A phenylalanine on a loop of the Clostridium chemotaxis protein CheW lies against the first and second helices of a 64-residue minibinder. CheW is the target, and each step below tests one replacement in the incumbent, the best binder so far. All structures and binding outcomes here are computed predictions, and none comes from an assay.

Target sequence: MNEIRILVFKLNGEYFATDIMEVERILGNVGTTKLPDSPSFLEGIIKYEEEVIPVINLYKKFGFNSCSVDSTNKVIVVKKELGKFGVIVDDVNEVTTVNEEVIDYSSSVATIISKKYIKGIIKEKQNLIILLDLNKVLLEKEEELVFERVE

Starting binder: QRISLALVIILYAMLEKLEENKELRKEFQKALKKYNENPDDPKVIKEFERVAEKIIEEYKKFLQ

Computed backbone of the complex, before any changes:
């Protein structure tokens, strides 16, 4: 029986999850430095260890009405080949273990959602929790724009 | 009562598969923009739900 460890986080009063293996660290939100002429979903940059990393806002990425970013938000640091980046979320709840049997990875063409940034769906009787691949939330063109600004 | 962010993300994923239907994408973006401007208006929410149903139906046809 296979199990995976997930990080549960909150956006818009809803719970999402990501594979903990994709997460480098969770930070408090001490504020971002905004960059001129950047994509709307690029909230800004922060100093992380010896690096400056970009921070993205998923509400703006998906064109949704975002709340004001403040000191109560958290930043999930994700490691990627081009560099590290942060994702602002409303809160981080827990790391927990789920049985892979409750995760619909669906590779069929049925009512399937794109596997790019949606890795799977954790099913409950009346609720769905989207398992996001935070490494894939940006398109290749968007990654180039974001990391160009940091350099 | 409020539009779910999870639903918005799912609808965008469906629209990625329906990329040839640019008018449906524009219709969705317009409905979402109106929701962002007037999130408490029941008429705006109902219109968004109508567009969401249209996307789901087109997606089901696409899978056939």

## Step 1: Ala6

Problem. In the binder's first helix, Ala6 touches target Phe16, and its backbone hydrogen-bonds to target Glu14. Is alanine 6 to methionine predicted to strengthen or weaken binding?

Solution. Neither; predicted binding stays about the same, and Ala6 remains. Methionine keeps the backbone bond and trades Phe16 for target Leu128 and Ile130, while binder Glu16 loses its hydrogen bond to target Tyr117. Gains and losses may cancel.

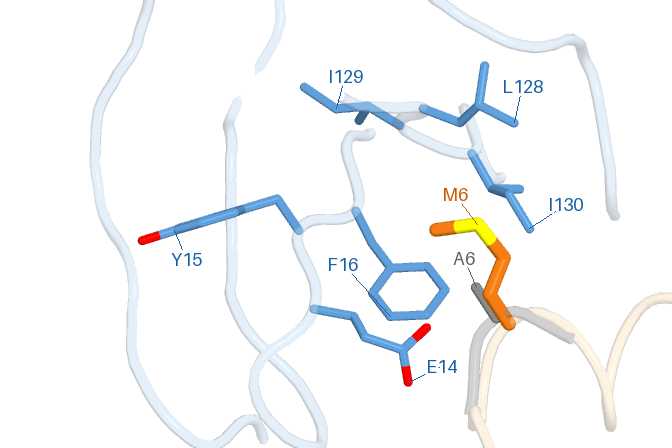
Alanine 6 to methionine, with the old side chain gray, the new one orange, and target residues including Glu14, Phe16, Leu128 and Ile130 blue. These views use one predicted model apiece and draw its polar contacts as dashes; the description keeps to bonds found in a majority of the models.

## Step 2: Ser4

Problem. Binder Ser4, in the loop before the first helix, hydrogen-bonds to target Glu14. Briefly, what does serine 4 to valine do to binding?

Solution. It impairs predicted binding, so Ser4 stays. The variant cannot be placed reliably on the target. Valine has no hydroxyl to offer Glu14, and its branched shape may also suit the start of a helix poorly.

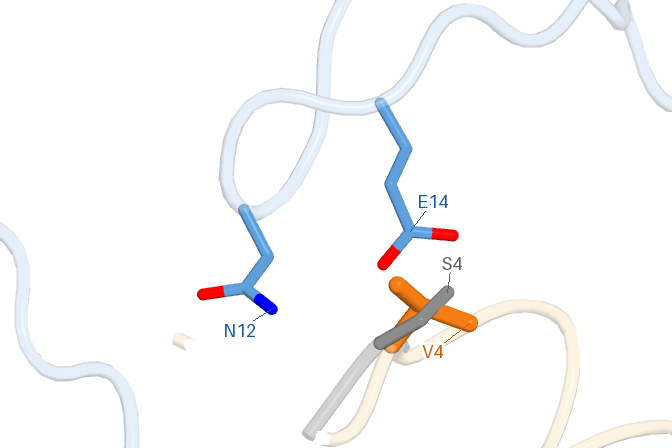
Serine 4 to valine, beside target Asn12 and Glu14.

## Step 3: Leu5

Problem. Leu5, in the binder's first helix, sits among target Leu11, Asn12, Phe16, Tyr59 and Phe64, with a backbone hydrogen bond to Glu14. What verdict would you give leucine 5 to phenylalanine?

Solution. Favourable; predicted binding goes up, and Phe5 joins the incumbent. The ring keeps these contacts and also reaches target Leu58 and Phe62, probably filling an aromatic-rich pocket more completely.

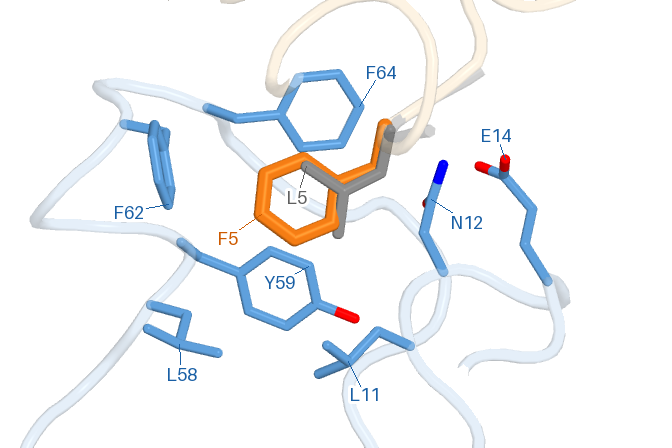
Leucine 5 to phenylalanine, among target Leu11, Leu58, Tyr59, Phe62 and Phe64.

## Step 4: Asn36

Problem. From the binder's second helix, Asn36 hydrogen-bonds to the backbone of target Gly63 and Asn65 and rests against Phe64 and Asn65. Is asparagine 36 to methionine predicted to strengthen or weaken binding?

Solution. It is predicted to weaken it greatly, and Asn36 stays. No dependable bound arrangement emerges. Methionine cannot reproduce the amide's hydrogen bonds, which likely fasten this helix to the target loop.

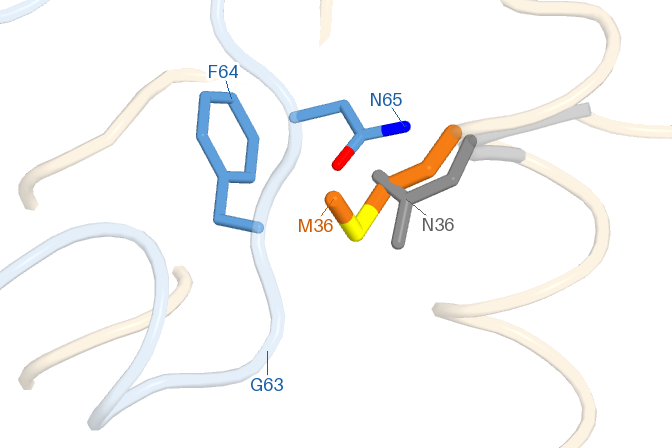
Asparagine 36 to methionine, overlaid on the incumbent's pose beside target Gly63, Phe64 and Asn65.

## Step 5: Tyr12

Problem. Tyr12, in the binder's first helix, leans on target Phe62. In brief, how does tyrosine 12 to histidine affect binding?

Solution. It improves predicted binding, and His12 is carried forward. Histidine still touches Phe62 and adds a hydrogen bond to its backbone. The smaller ring seems to put a nitrogen where that backbone can use it.

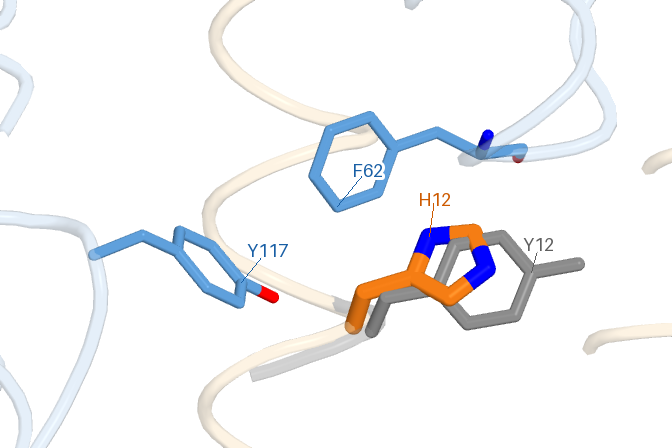
Tyrosine 12 to histidine, with target Phe62 and Tyr117.

## Step 6: Lys17

Problem. Further along that helix, binder Lys17 contacts target Ile112. What is your verdict on lysine 17 to glutamate?

Solution. Favourable; computed binding rises, and Glu17 enters the incumbent. It lies against target Lys116 and forms a salt bridge with it. The backbone of binder Ala13 also gains a hydrogen bond to target Tyr117, while binder Ile10 leaves target Ile130. Exchanging positive for negative charge near Lys116 plausibly explains the gain.

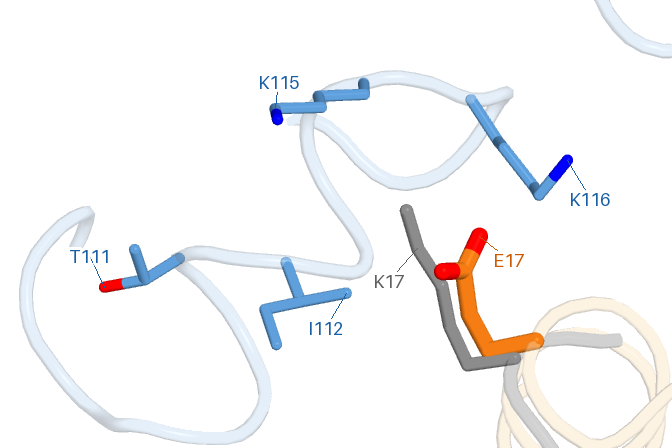
Lysine 17 to glutamate, near target Ile112, Lys115 and Lys116.

## Step 7: Tyr35

Problem. Tyr35, in the binder's second helix, rests on target Phe64. Is tyrosine 35 to arginine expected to strengthen or weaken binding?

Solution. Neither; predicted binding is about level, and Tyr35 stays. Arginine keeps the Phe64 contact and hydrogen-bonds to the backbone of target Asn65, but binder Ser4 loses its bond to target Glu14. The bonds may offset each other, or valine's cost in step 2 may involve more than that lost bond.

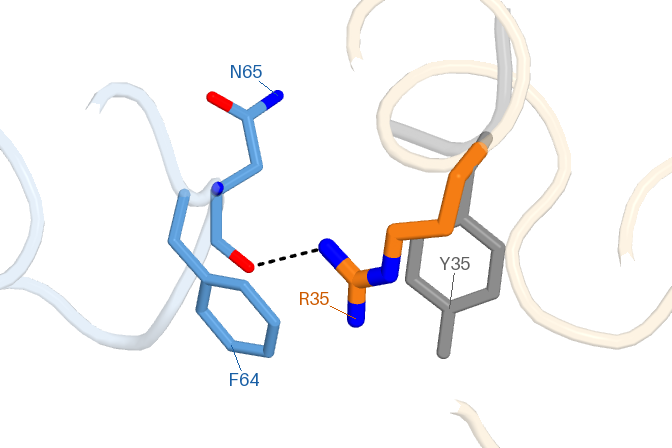
Tyrosine 35 to arginine, beside target Phe64 and Asn65.

## Step 8: Glu17

Problem. Binder Glu17 makes a salt bridge with target Lys116. Briefly, what does glutamate 17 to aspartate do to binding?

Solution. It has no clear predicted effect, so Glu17 stays. The shorter aspartate only grazes Lys116. This suggests that step 6 owes more to removing lysine or supplying nearby negative charge than to the salt bridge itself.

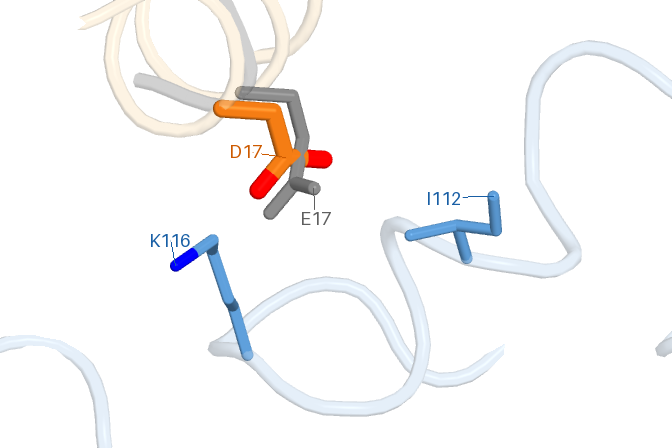
Glutamate 17 to aspartate, with target Ile112 and Lys116.

## Step 9: Phe5

Problem. In the incumbent, Phe5 touches target Leu11, Asn12, Leu58, Tyr59, Phe62 and Phe64, and its backbone bonds to Glu14. What verdict would you give phenylalanine 5 to leucine?

Solution. Unfavourable; predicted binding goes down, and Phe5 is kept. Leucine picks up target Phe16 but loses Leu58 and Phe62, and the salt bridge from binder Glu17 also goes. As in step 3, the larger ring appears to fill the pocket better.

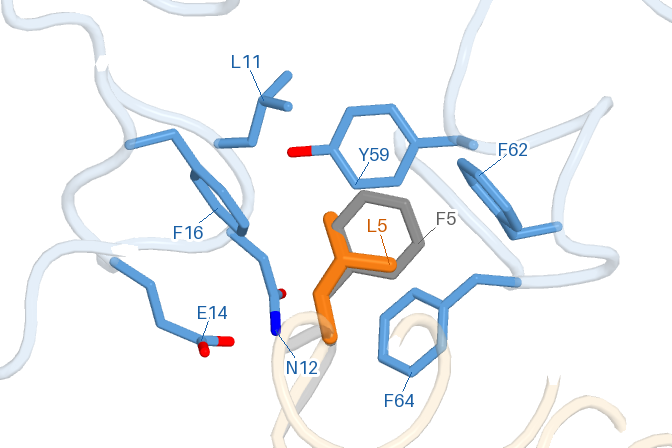
Phenylalanine 5 to leucine, among target Leu11, Phe16, Tyr59, Phe62 and Phe64.

## Step 10: Ile9

Problem. Ile9, in the binder's first helix, nestles among target Phe16, Phe62, Tyr117 and Ile118. Is isoleucine 9 to tyrosine predicted to strengthen or weaken binding?

Solution. It is predicted to weaken it sharply, so Ile9 stays. Tyrosine exchanges Phe16 for target Leu132 and bonds to the Tyr117 backbone, and binder Tyr59 gains target Ile113. However, binder Ala13 and Glu16 lose their hydrogen bonds to Tyr117, and binder Tyr35 leaves target Phe64. The bulky ring probably pushes the surrounding interface out of position.

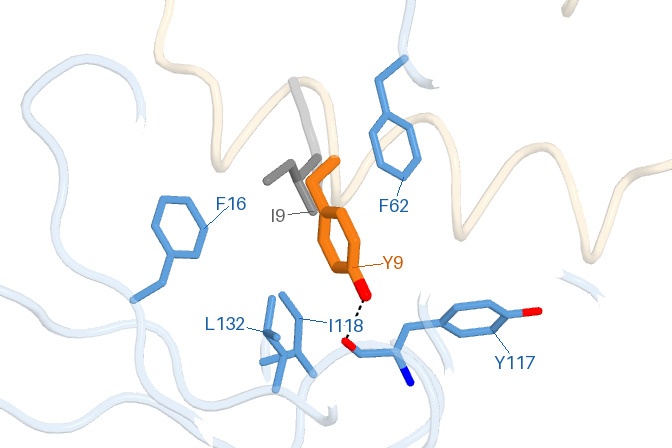
Isoleucine 9 to tyrosine, among target Phe16, Phe62, Tyr117, Ile118 and Leu132.

## Step 11: Phe5

Problem. Binder Phe5 occupies the pocket that includes target Leu58, Tyr59, Phe62 and Phe64. In short, how does phenylalanine 5 to methionine affect binding?

Solution. It impairs modelled binding, and Phe5 remains. Methionine preserves every contact except Phe62. Leucine misses that residue too, so ring-to-ring contact with Phe62 may be what distinguishes phenylalanine.

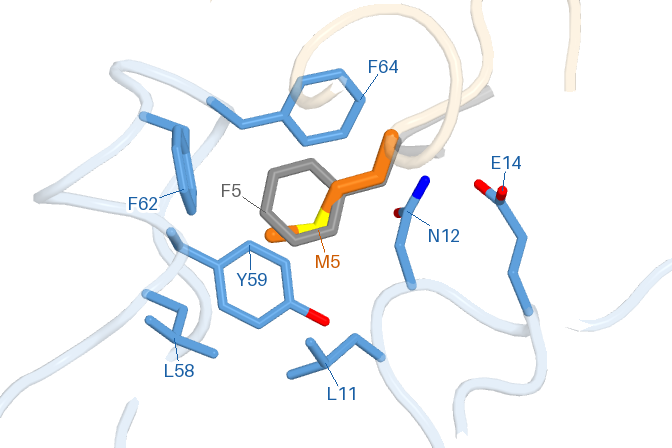
Phenylalanine 5 to methionine, with target Leu11, Leu58, Tyr59, Phe62 and Phe64.

## Step 12: Leu63

Problem. Leu63, in the binder's third helix, touches target Ser108 and Ile112. How would you judge leucine 63 to lysine?

Solution. Neutral; predicted binding is flat, and Leu63 stays. Lysine keeps Ile112 but not Ser108, and binder Glu17 loses its salt bridge. Lysine's hydrocarbon stem may be an adequate substitute for leucine this near the chain's end.

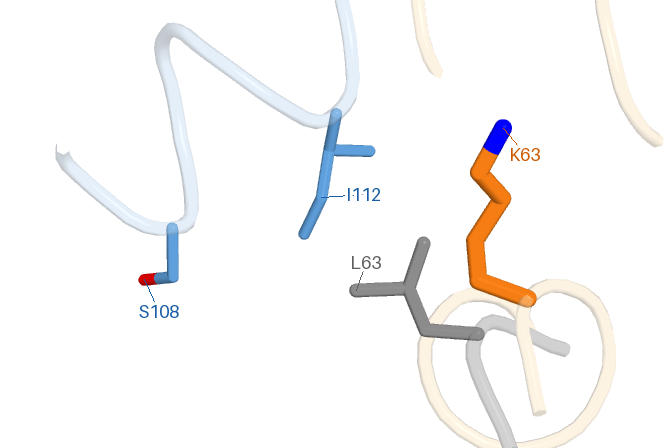
Leucine 63 to lysine, beside target Ser108 and Ile112.

## Step 13: Ile10

Problem. Ile10, in the binder's first helix, now contacts target Val109 and Ile118. Is isoleucine 10 to phenylalanine predicted to strengthen or weaken binding?

Solution. Neither; predicted binding is much the same, and Ile10 is retained. The ring keeps both neighbours and adds target Ile121 and Ile130. The contacts do not explain why this brings no gain.

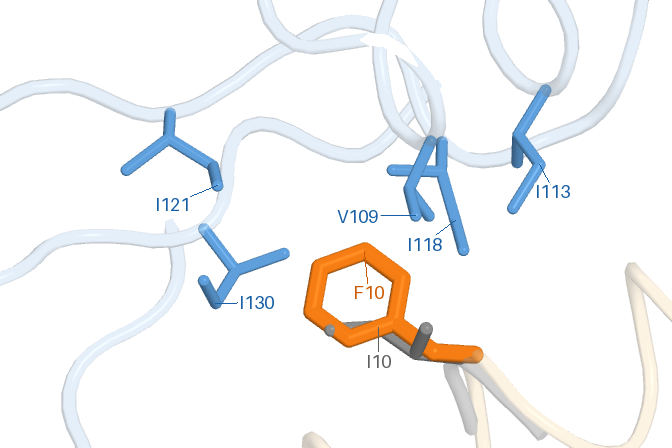
Isoleucine 10 to phenylalanine, near target Val109, Ile118, Ile121 and Ile130.

## Step 14: Ile9

Problem. Binder Ile9 still lies against target Phe16, Phe62, Tyr117 and Ile118. Briefly, what does isoleucine 9 to glutamate do to binding?

Solution. It severely impairs predicted binding, and the incumbent stands. The modelled complex is too uncertain for contacts to be read. A likely cause is the cost of stripping water from a carboxylate to bury it among hydrophobic side chains.

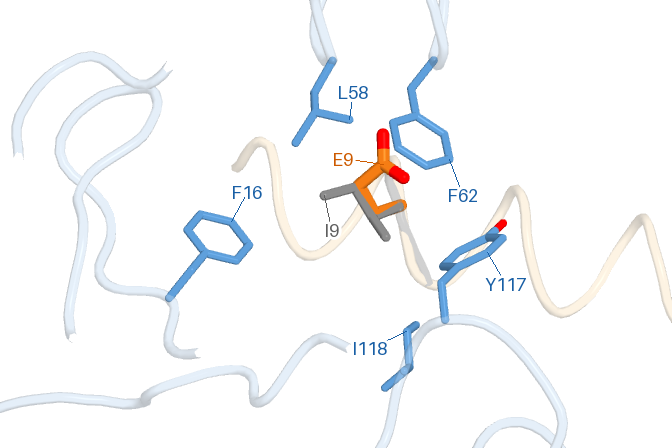
Isoleucine 9 to glutamate, overlaid on the incumbent's pose among target Phe16, Phe62, Tyr117 and Ile118.

## Step 15: Ile9

Problem. With binder Ile9 in the same pocket of target Phe16, Phe62, Tyr117 and Ile118, what verdict would you give isoleucine 9 to leucine?

Solution. Neutral; computed binding is flat, and Ile9 stays. Leucine trades Ile118 for target Leu132 and bonds through its own backbone to Tyr117, while binder Glu16 loses its bond to that tyrosine. The pocket seems to accept either branching pattern when size and hydrophobicity match.

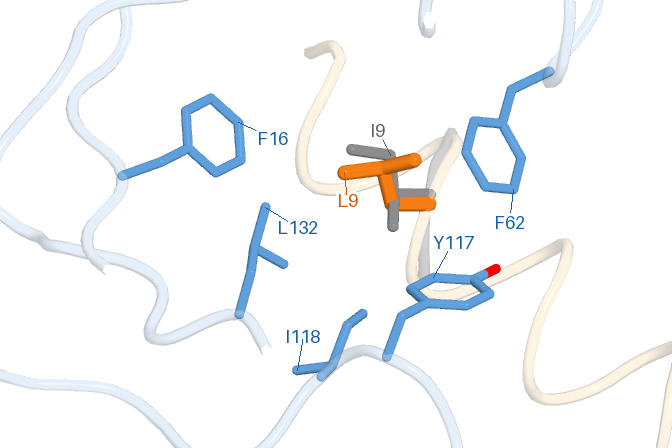
Isoleucine 9 to leucine, among target Phe16, Phe62, Tyr117, Ile118 and Leu132.

## Step 16: Met14

Problem. Met14, in the binder's first helix, only brushes target Val109 and Ile113. Is methionine 14 to tyrosine expected to strengthen or weaken binding?

Solution. Neither; predicted binding stays about the same, and Met14 remains. Tyrosine finds no lasting partner on the target, and binder Tyr59 loses touch with target Ile112. Position 14 appears to be peripheral.

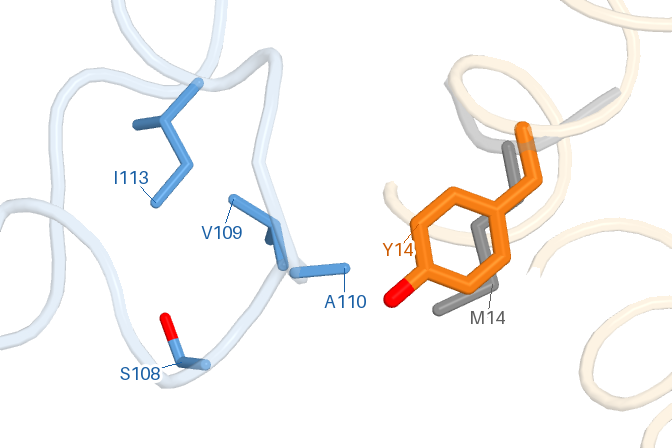
Methionine 14 to tyrosine, near target Ser108, Val109 and Ile113.

## What CheW asks of a binder

The best design overall carries leucine 5 to phenylalanine, tyrosine 12 to histidine and lysine 17 to glutamate. It is predicted to bind far better than the start, with a confidently modelled interface.

Final binder: QRISFALVIILHAMLEELEENKELRKEFQKALKKYNENPDDPKVIKEFERVAEKIIEEYKKFLQ

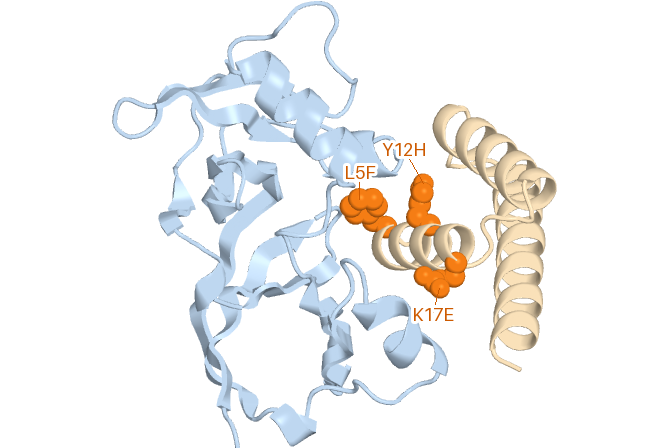
The whole final complex, with the target pale blue, the binder pale orange and the side chains that differ from the start as orange spheres.

The predictions favour a hydrophobic centre on the binder's first helix. Position 5 does best with phenylalanine, which reaches target Phe62 where leucine and methionine do not. Position 9 suits a medium aliphatic side chain, isoleucine or leucine, while tyrosine and glutamate each carry a large predicted penalty.

Around that centre, they favour polar binder residues matched to their neighbours: serine at 4 beside target Glu14, histidine at 12 for the backbone of target Phe62, asparagine at 36 for the backbone of target Gly63 and Asn65, and either acidic residue at 17 near target Lys116. They argue against valine at 4, lysine at 17 and especially methionine at 36. Binder positions 6, 10, 14, 35 and 63 each tolerate the one replacement tried, and extra contacts alone do not ensure stronger predicted binding.